# Substitutions in a minibinder against a Hymenobacter DUF4294 protein

How can a small protein grip a site that mixes greasy strand residues with charged loops? Burying hydrocarbon is favorable, but polar groups that lose their water need new partners. That is the problem facing this 64-residue minibinder, whose target is a DUF4294 domain-containing protein from an unclassified Hymenobacter, possibly just one domain of it.

Target sequence: MLLPVFIARLLAAVIQPSDTPIVSSTPRPLTYTMRIESQPDMRGATYHIIIRRSARTTKLVYARRDSIRRYFDPVEDSLRREYFDKPPDNKEARWKLIGDIGRRAAENHRRYAAYTKDSIALKNTQVASRRYVALLDSVFLADDDAFHDFSSVRTVKAKTVMVIHATQYRLYREAAGQPVRKAYMTAPDMDTNPLFVRLLTQTLELYRLSHPNSFMDKRYTRDY

Starting binder: MILTKEEVREKLIELGIDDADEILEFIESLVPDPKLSFSKDDNDKYVITAYKDGDDPELIIKIR

The two are predicted to dock like this:
């Protein structure tokens, strides 16, 4: 019996990574910052990574949220009571209220979070760093289309694909004199967001190489 | 390999997936009386595939 199951090809479709040469004939900023933020759905940790690329050095800061200290916020409480006790009849108003609760809770979670943090630094011109720094420049200079958000329910080759327990990622690209470019990505993988996945995996591996069994090991970052 | 609904449920529970019943109810709402496959993809992540009557899958559930 030589008949393979077609499903494995859809789910295990490996976009062959291509090291397309980074051809930058335009000036890039001397200094830029990229921020990666995770928001897990079920398992894994909330974490963020701040990458500051300067002319000669690159600094990476890794932060994992350990806990949220107990807090009371009367504004968040009032919004939650409205939704629970007497939600608006109008569907759009109900969705706005859910959004307002979510935004306020996120602010409070940042305020009352306890984090484990650490950092590493690279010299940009060292041989061991050059490929990674080239990846950073490629990500920073990429068009916004490279970071397109995809639904957790997708159609791939006329078949329905659903991703459950999806982690959402935000990428912020920042430089002086430029507007902040924001991207949202649901369950990014090599099929949907290969450049982001390469960035995230290599950034995490840099820390892990010198810090085995650390607060940023795979059990906390899950798919990466 | 084709599994029964109960076999898939048991595998999901063994893996600590608390919403196994909800996942299976969702699958059945889209593919009534499905043939089910439980496998791993190339990223070592679990996948449930639902088939109606042929070799072509109707629904693919990737579990992250």
């Amino acid at each position: 019996m030589l008949l393979p199951v077609f499903i494995a090809r859809l789910l295990a479709a490996v976009i062959q990574p291509s090291d397309t040469p980074i051809v930058s004939s335009t000036p890039r900023p001397l200094t830029y910052t990229m921020r990666i933020e995770s928001q897990p759905d079920m398992r894994g940790a909330t974490y963020h990574i701040i990458i500051r690329r300067s002319a000669r050095t690159t600094k990476l800061v890794y932060a994992r949220r350990d806990s949220i200290r107990r807090y009371f916020d009367p504004v968040e409480d009032s919004l939650r009571r409205e939704y629970f006790d007497k939600p608006p009849d109008n569907k759009e108003a109900r969705w706005k209220l859910i959004g307002d609760i979510g935004r306020r809770a996120a602010e409070n979670h940042r305020r009352y979070a306890a984090y484990t943090k650490d950092s590493i630094a690279l010299k940009n011109t060292q041989v061991a760093s050059r490929r990674y720094v080239a990846l950073l420049d490629s990500v920073f200079l990429a068009d916004d289309d490279a970071f397109h958000d995809f639904s957790s329910v997708r159609t791939v080759k006329a078949k329905t694909v659903m991703v459950i327990h999806a982690t959402q990622y935000r990428l912020y690209r920042e430089a002086a004199g430029q507007p902040v470019r924001k991207a949202y990505m649901t369950a990014p993988d090599m099929d949907t967001n290969p450049l982001f996945v390469r960035l995230l995996t290599q950034t995490l591996e840099l820390y892990r190489l010198s810090h085995p069994n650390s607060f940023m090991d795979k059990r906390y970052t899950r798919d990466y | 390999m084709i599994l029964t609904k109960e076999e898939v449920r048991e595998k999901l529970i063994e893996l600590g997936i608390d919403d196994a019943d909800e996942i299976l109810e969702f699958i059945e709402s889209l593919v009534p009386d499905p043939k089910l496959s439980f496998s791993k993809d190339d990223n070592d992540k679990y996948v449930i595939t639902a088939y109606k009557d042929g070799d072509d899958p109707e629904l693919i559930i990737k579990i992250r």

All structures and effects on binding here are computed predictions, not measurements. Each variant is built on and compared with the baseline, the best design so far. The first baseline is the starting binder, which has no reliable placement on the target.

## Methionine in place of Ile60

Binder Ile60 lies in strand 3, with no assignable contacts. Does methionine here give better predicted affinity than the baseline has?

Result: No, predicted affinity is poorer, and the substitution is dropped. The binder remains unplaced, so contacts offer no explanation. Methionine may support the strand less well than a branched isoleucine.

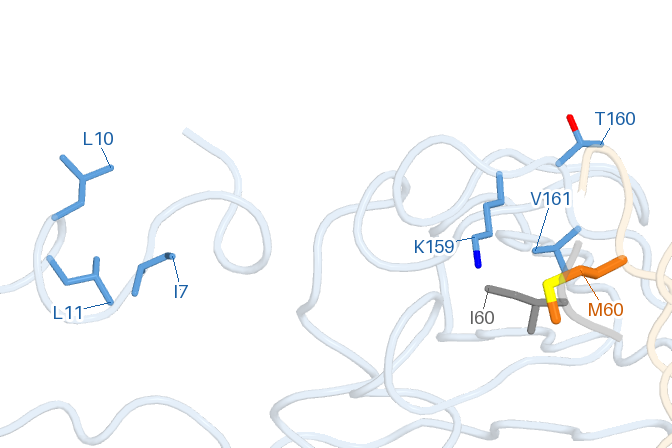
Methionine in place of binder Ile60 near target Lys159, Thr160 and Val161, with the old side chain gray, the new one orange and target residues blue. Dashes in these pictures mark polar contacts in a single prediction; the discussion ignores those that don't recur across predictions.

## Methionine in place of Ile61

The next binder residue, Ile61, also lacks assignable contacts. Is a methionine variant likely to gain or lose affinity?

Result: Likely neither, and the baseline stays. With the pose still uncertain, this exchange of greasy side chains reveals little.

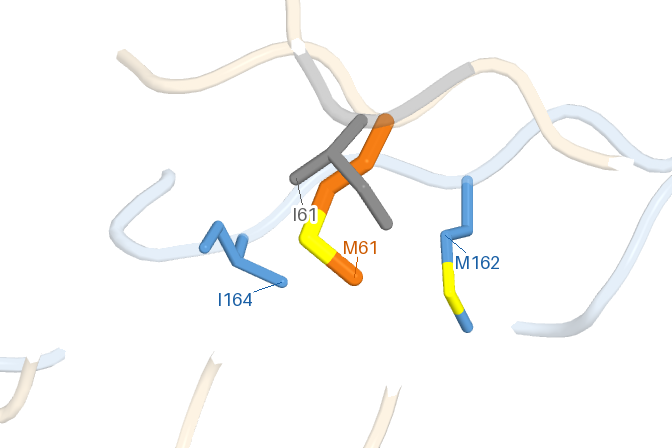
Methionine in place of binder Ile61, with target Met162 and Ile164.

## Glutamate in place of Ile17

Binder Ile17 sits in a loop, with no known partner. Does glutamate here leave predicted binding unchanged?

Result: No, predicted binding rises greatly, and this becomes the baseline. The binder now has a well-defined pose, with Glu17 forming a salt bridge to target Arg43 and a hydrogen bond to target His165. The carboxylate probably anchors the loop by pairing with polar groups that isoleucine cannot satisfy.

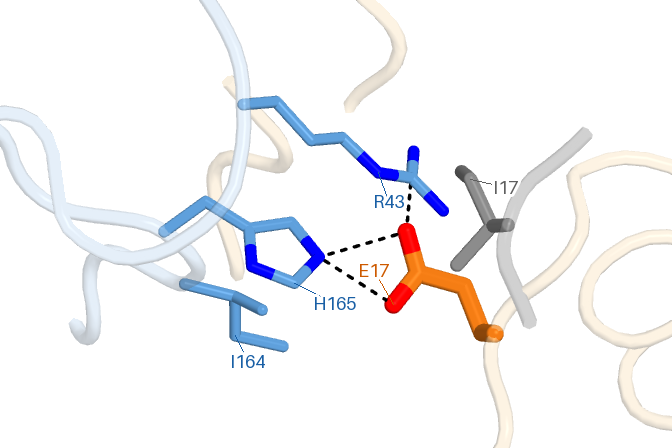
Glutamate in place of binder Ile17, with target Arg43, Ile164 and His165.

## Lysine in place of Phe26

Binder Phe26, in helix 2, rests against target Val153 and Met162. If I introduce lysine, does predicted binding go down?

Result: No, it is predicted to go up, and Lys26 joins the baseline. Lysine keeps only the Met162 contact, while binder Leu59 now meets target Met162 and binder Ile63 meets target Ile164. Binder Asn43 loses its hydrogen bond to target Lys218, and binder Asp56 and Pro57 leave target Lys159. Removing the bulky ring may let strand 3 settle closer, with lysine's hydrocarbon stem still covering the methionine.

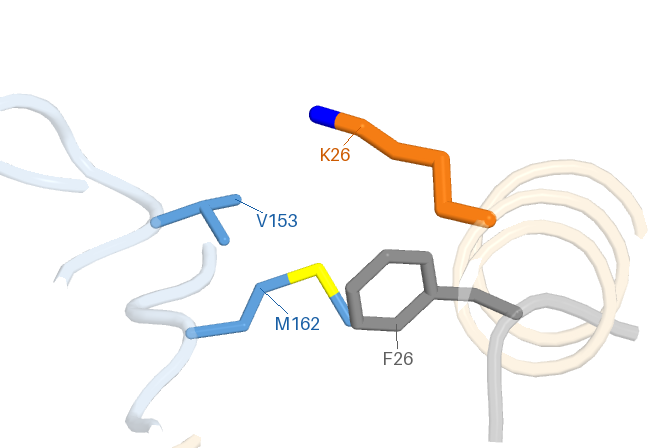
Lysine in place of binder Phe26, with target Val153 and Met162.

## Phenylalanine, aspartate, isoleucine and methionine in place of Pro57, Glu58, Leu59 and Ile61

Binder Pro57, in a loop, has no lasting target contact. In strand 3, Glu58 grazes target Thr160, Leu59 lies against target Thr160, Val161 and Met162, and Ile61 against target Met162 and Ile164. Is this combination likely to harm binding?

Result: Yes, it is likely very harmful and is discarded. The pose becomes uncertain. Reshaping the strand and its approach may spoil the fit, but no single substitution can be blamed.

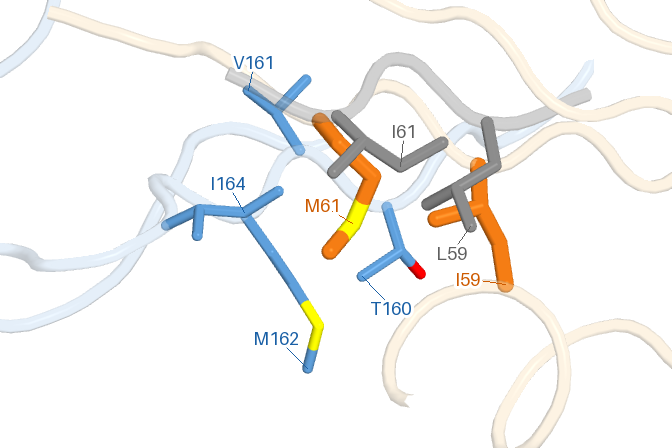
Isoleucine and methionine in place of binder Leu59 and Ile61, with target Thr160, Val161, Met162 and Ile164.

## Arginine, leucine, threonine and isoleucine in place of Glu17, Lys26, Glu58 and Leu59

Binder Glu17 pairs with target Arg43 and His165, Lys26 touches target Met162, Glu58 skims target Thr160, and Leu59 covers target Thr160 through Met162. Does this variant have better predicted affinity than the baseline?

Result: No, predicted affinity is far poorer, and the baseline stands. No dependable pose remains. Arginine at 17 would put a positive charge beside target Arg43, a plausible cause that cannot be separated from the other substitutions.

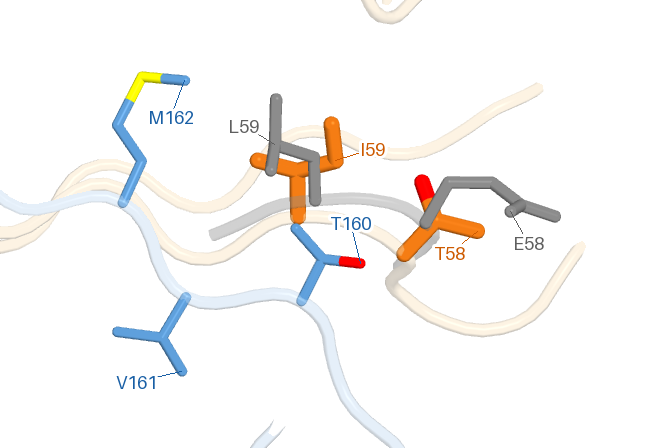
Threonine and isoleucine in place of binder Glu58 and Leu59, with target Thr160, Val161 and Met162.

## Valine, alanine, serine and arginine in place of Ile23, Ile27, Glu58 and Leu59

In binder helix 2, Ile23 contacts target Ile164 and Ile27 brushes target Met162. Binder Glu58 and Leu59 lie along the target strand as before. Is this variant likely to gain or lose affinity?

Result: It is likely to lose a great deal and is set aside. The binder again has no clear placement. Smaller helix residues and a charge at greasy position 59 could each weaken packing.

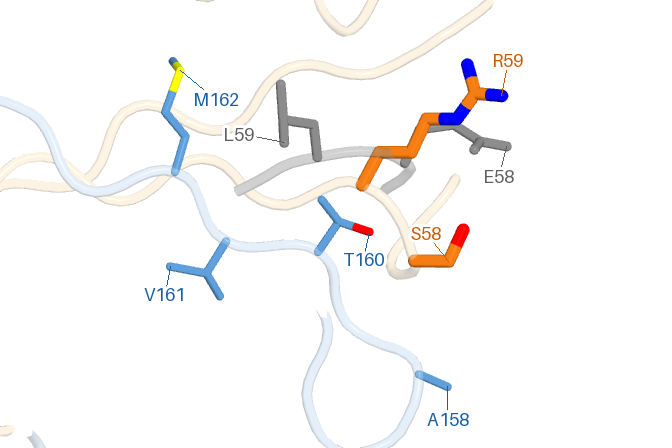
Serine and arginine in place of binder Glu58 and Leu59, with target Ala158, Thr160, Val161 and Met162.

## Glutamine, serine, arginine and asparagine in place of Glu7, Asp18, Lys45 and Thr49

Binder Glu7 (helix 1), Asp18 (a loop) and Thr49 (strand 2) make no persistent target contacts. Binder Lys45, in strand 2, sits near the like charge of target Arg222. Does this combination leave predicted binding unchanged?

Result: No, predicted binding goes up, and all four substitutions enter the baseline. Arg45 remains near Arg222 but adds a salt bridge to target Asp223, while the other three stay off the target. Binder Arg64 also pairs with Asp223 and gains a backbone hydrogen bond to target Arg43, as binder Gly16 loses its own. The new charge pairs may explain the gain, though arginine at 45 is never tried alone.

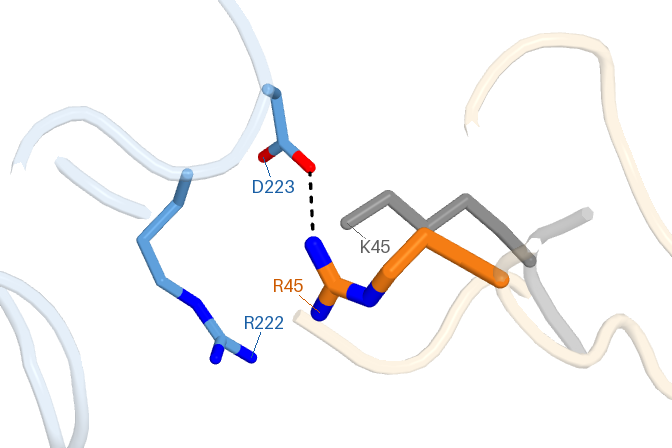
Arginine in place of binder Lys45, with target Arg222 and Asp223.

## Aspartate in place of Glu58

Binder Glu58 only just reaches target Thr160. If I shorten it to aspartate, does predicted binding go down?

Result: No, it is predicted to hold steady, and Glu58 stays. Aspartate keeps the charge and the glancing contact, so side-chain length seems to matter little here.

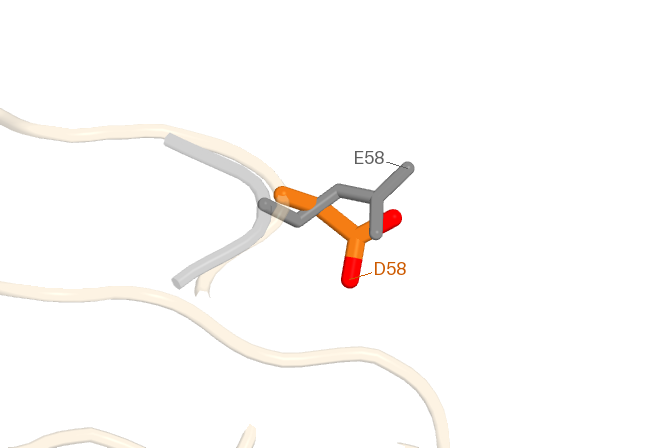
Aspartate in place of binder Glu58, with no target residue close enough to draw.

## Proline in place of Lys26

Binder Lys26 leans on target Met162 from helix 2. Is proline likely to harm binding?

Result: Yes, it is likely harmful, so lysine is kept. Proline still touches Met162, and binder Glu17, Glu58 and Ile61 gain contacts. However, binder Leu30, Leu59 and Asp19 lose target Val153, Val161 and His165, respectively. Lacking a backbone amide hydrogen, proline may distort the helix and shift its neighbors.

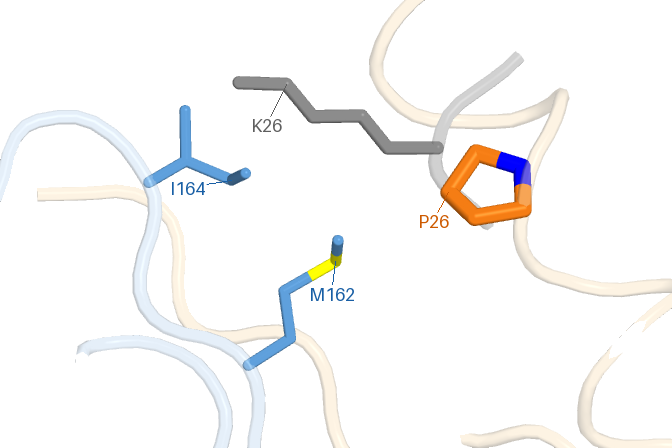
Proline in place of binder Lys26, with target Met162 and Ile164.

## Phenylalanine in place of Leu30

Binder Leu30, in helix 2, sits against target Val153. Does phenylalanine give better predicted affinity?

Result: No, predicted affinity is about equal, and leucine stays. The ring reaches both Val153 and target Met162, but binder Leu59 loses target Val161 and binder Lys62 loses its salt bridge to target Asp189. The gain and losses may cancel.

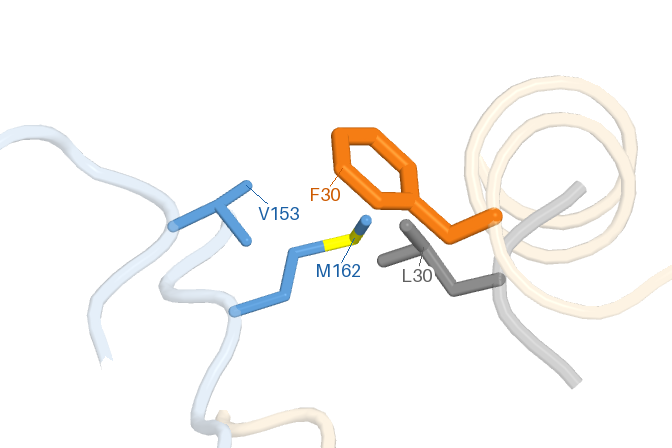
Phenylalanine in place of binder Leu30, with target Val153 and Met162.

## Asparagine in place of Asp33

Binder Asp33 lies in a loop without a stable target contact. Is the asparagine variant likely to gain or lose affinity?

Result: Affinity probably holds, and the baseline is retained. Asparagine finds no partner either, so this charge appears unimportant to the interface.

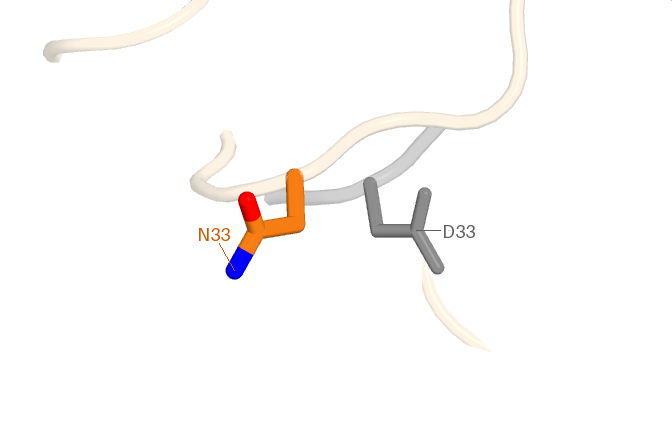
Asparagine in place of binder Asp33, with no target residue within drawing range.

## Histidine, glutamate, aspartate and alanine in place of Glu17, Asp42, Glu58 and Ile61

Binder Glu17 pairs with target Arg43, loop residue Asp42 has no regular partner, Glu58 grazes target Thr160, and Ile61 contacts target Met162. Does this combination leave predicted binding unchanged?

Result: No, predicted binding goes down, and the variant is dropped. His17 rests on target His165 without the salt bridge, and Ala61 scarcely reaches Met162. Binder Leu59 loses target Val161, and the backbone hydrogen bond to Arg43 passes from binder Arg64 to Gly16. Since aspartate at 58 is neutral alone, the lost charge pair and thinner packing are the likelier causes.

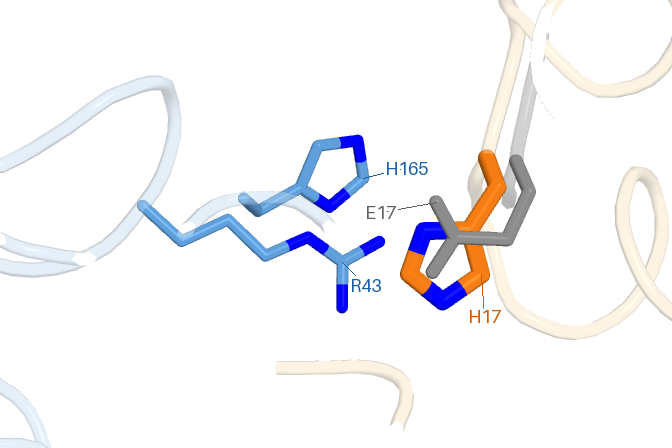
Histidine in place of binder Glu17, with target Arg43 and His165.

## Tyrosine in place of Lys62

Binder Lys62, in strand 3, touches target Val161, forms a salt bridge with target Asp189, and hydrogen-bonds backbone to backbone with target Met162 and Ile164. If I introduce tyrosine, does predicted binding go down?

Result: Yes, it is predicted to drop, so lysine remains. Tyrosine keeps the packing and backbone bonds but not the salt bridge. That loss may contribute, although the Phe30 variant tolerates it. Other contacts also shift, including lost hydrogen bonds from binder Asp19 to target His165 and binder Arg64 to target Arg43.

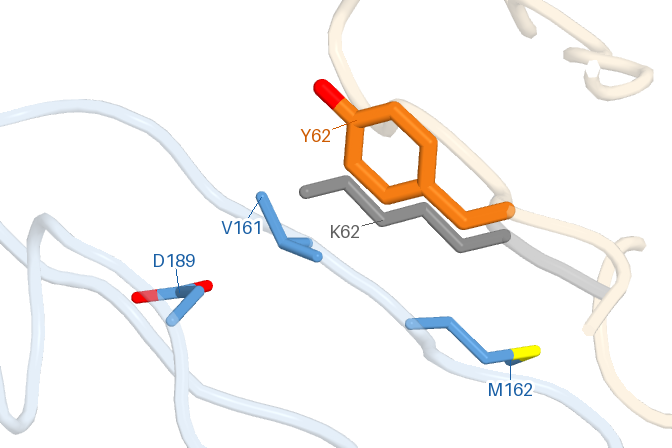
Tyrosine in place of binder Lys62, with target Val161, Met162 and Asp189.

## Proline in place of Asp53

Binder Asp53 occupies a loop and has no consistent target contact. Is proline likely to harm binding?

Result: Yes, it is likely very harmful and is not kept. Proline also stays off the target, and binder Glu17 gains a hydrogen bond to target His165, so contacts do not explain the loss. Proline may strain the loop leading into strand 3.

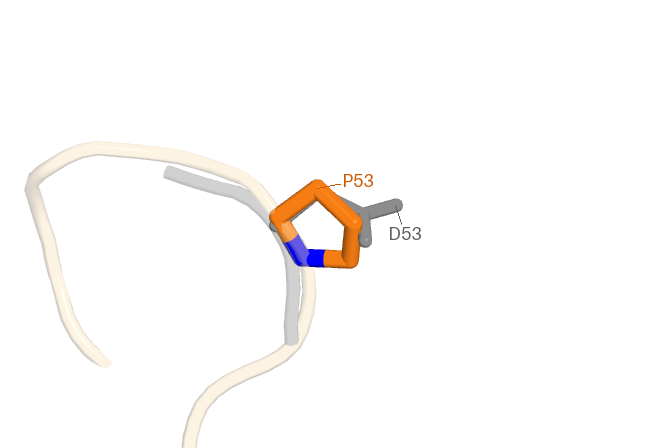
Proline in place of binder Asp53, with no target residue near enough to show.

## What this target wants from a binder

The best design carries Gln7, Glu17, Ser18, Lys26, Arg45 and Asn49. It has a confidently modelled interface and is predicted to bind far better than the starting binder.

Final binder: MILTKEQVREKLIELGESDADEILEKIESLVPDPKLSFSKDDNDRYVINAYKDGDDPELIIKIR

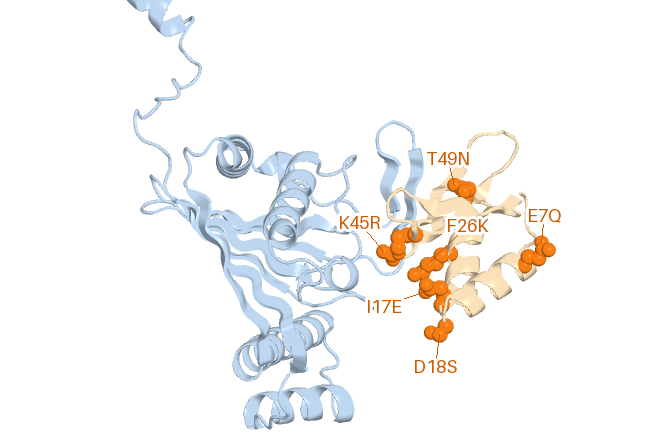
The final complex, with the target pale blue, the binder pale orange and side chains that differ from the start as orange spheres.

The predictions favor a binder strand paired with the target's, through backbone hydrogen bonds from binder Ile60, Lys62 and Arg64 to target Thr160, Met162 and Ile164. Greasy binder side chains at 23, 30, 59, 61 and 63 cover target Val153 and the stretch from Thr160 to Ile164. At binder position 26, lysine does better than phenylalanine or proline.

Around this core, the predictions favor complementary polar groups. The clearest is binder Glu17 facing target Arg43. Binder Asp19 meets target His165, Lys62 meets target Asp189, and Arg45 and Arg64 meet target Asp223.

Binder positions 30, 33 and 58 tolerate conservative substitutions. The predictions argue against proline at 26 or 53, tyrosine at 62 and, less firmly, against removing the acid at 17 or altering Leu59, which are tried only in combinations.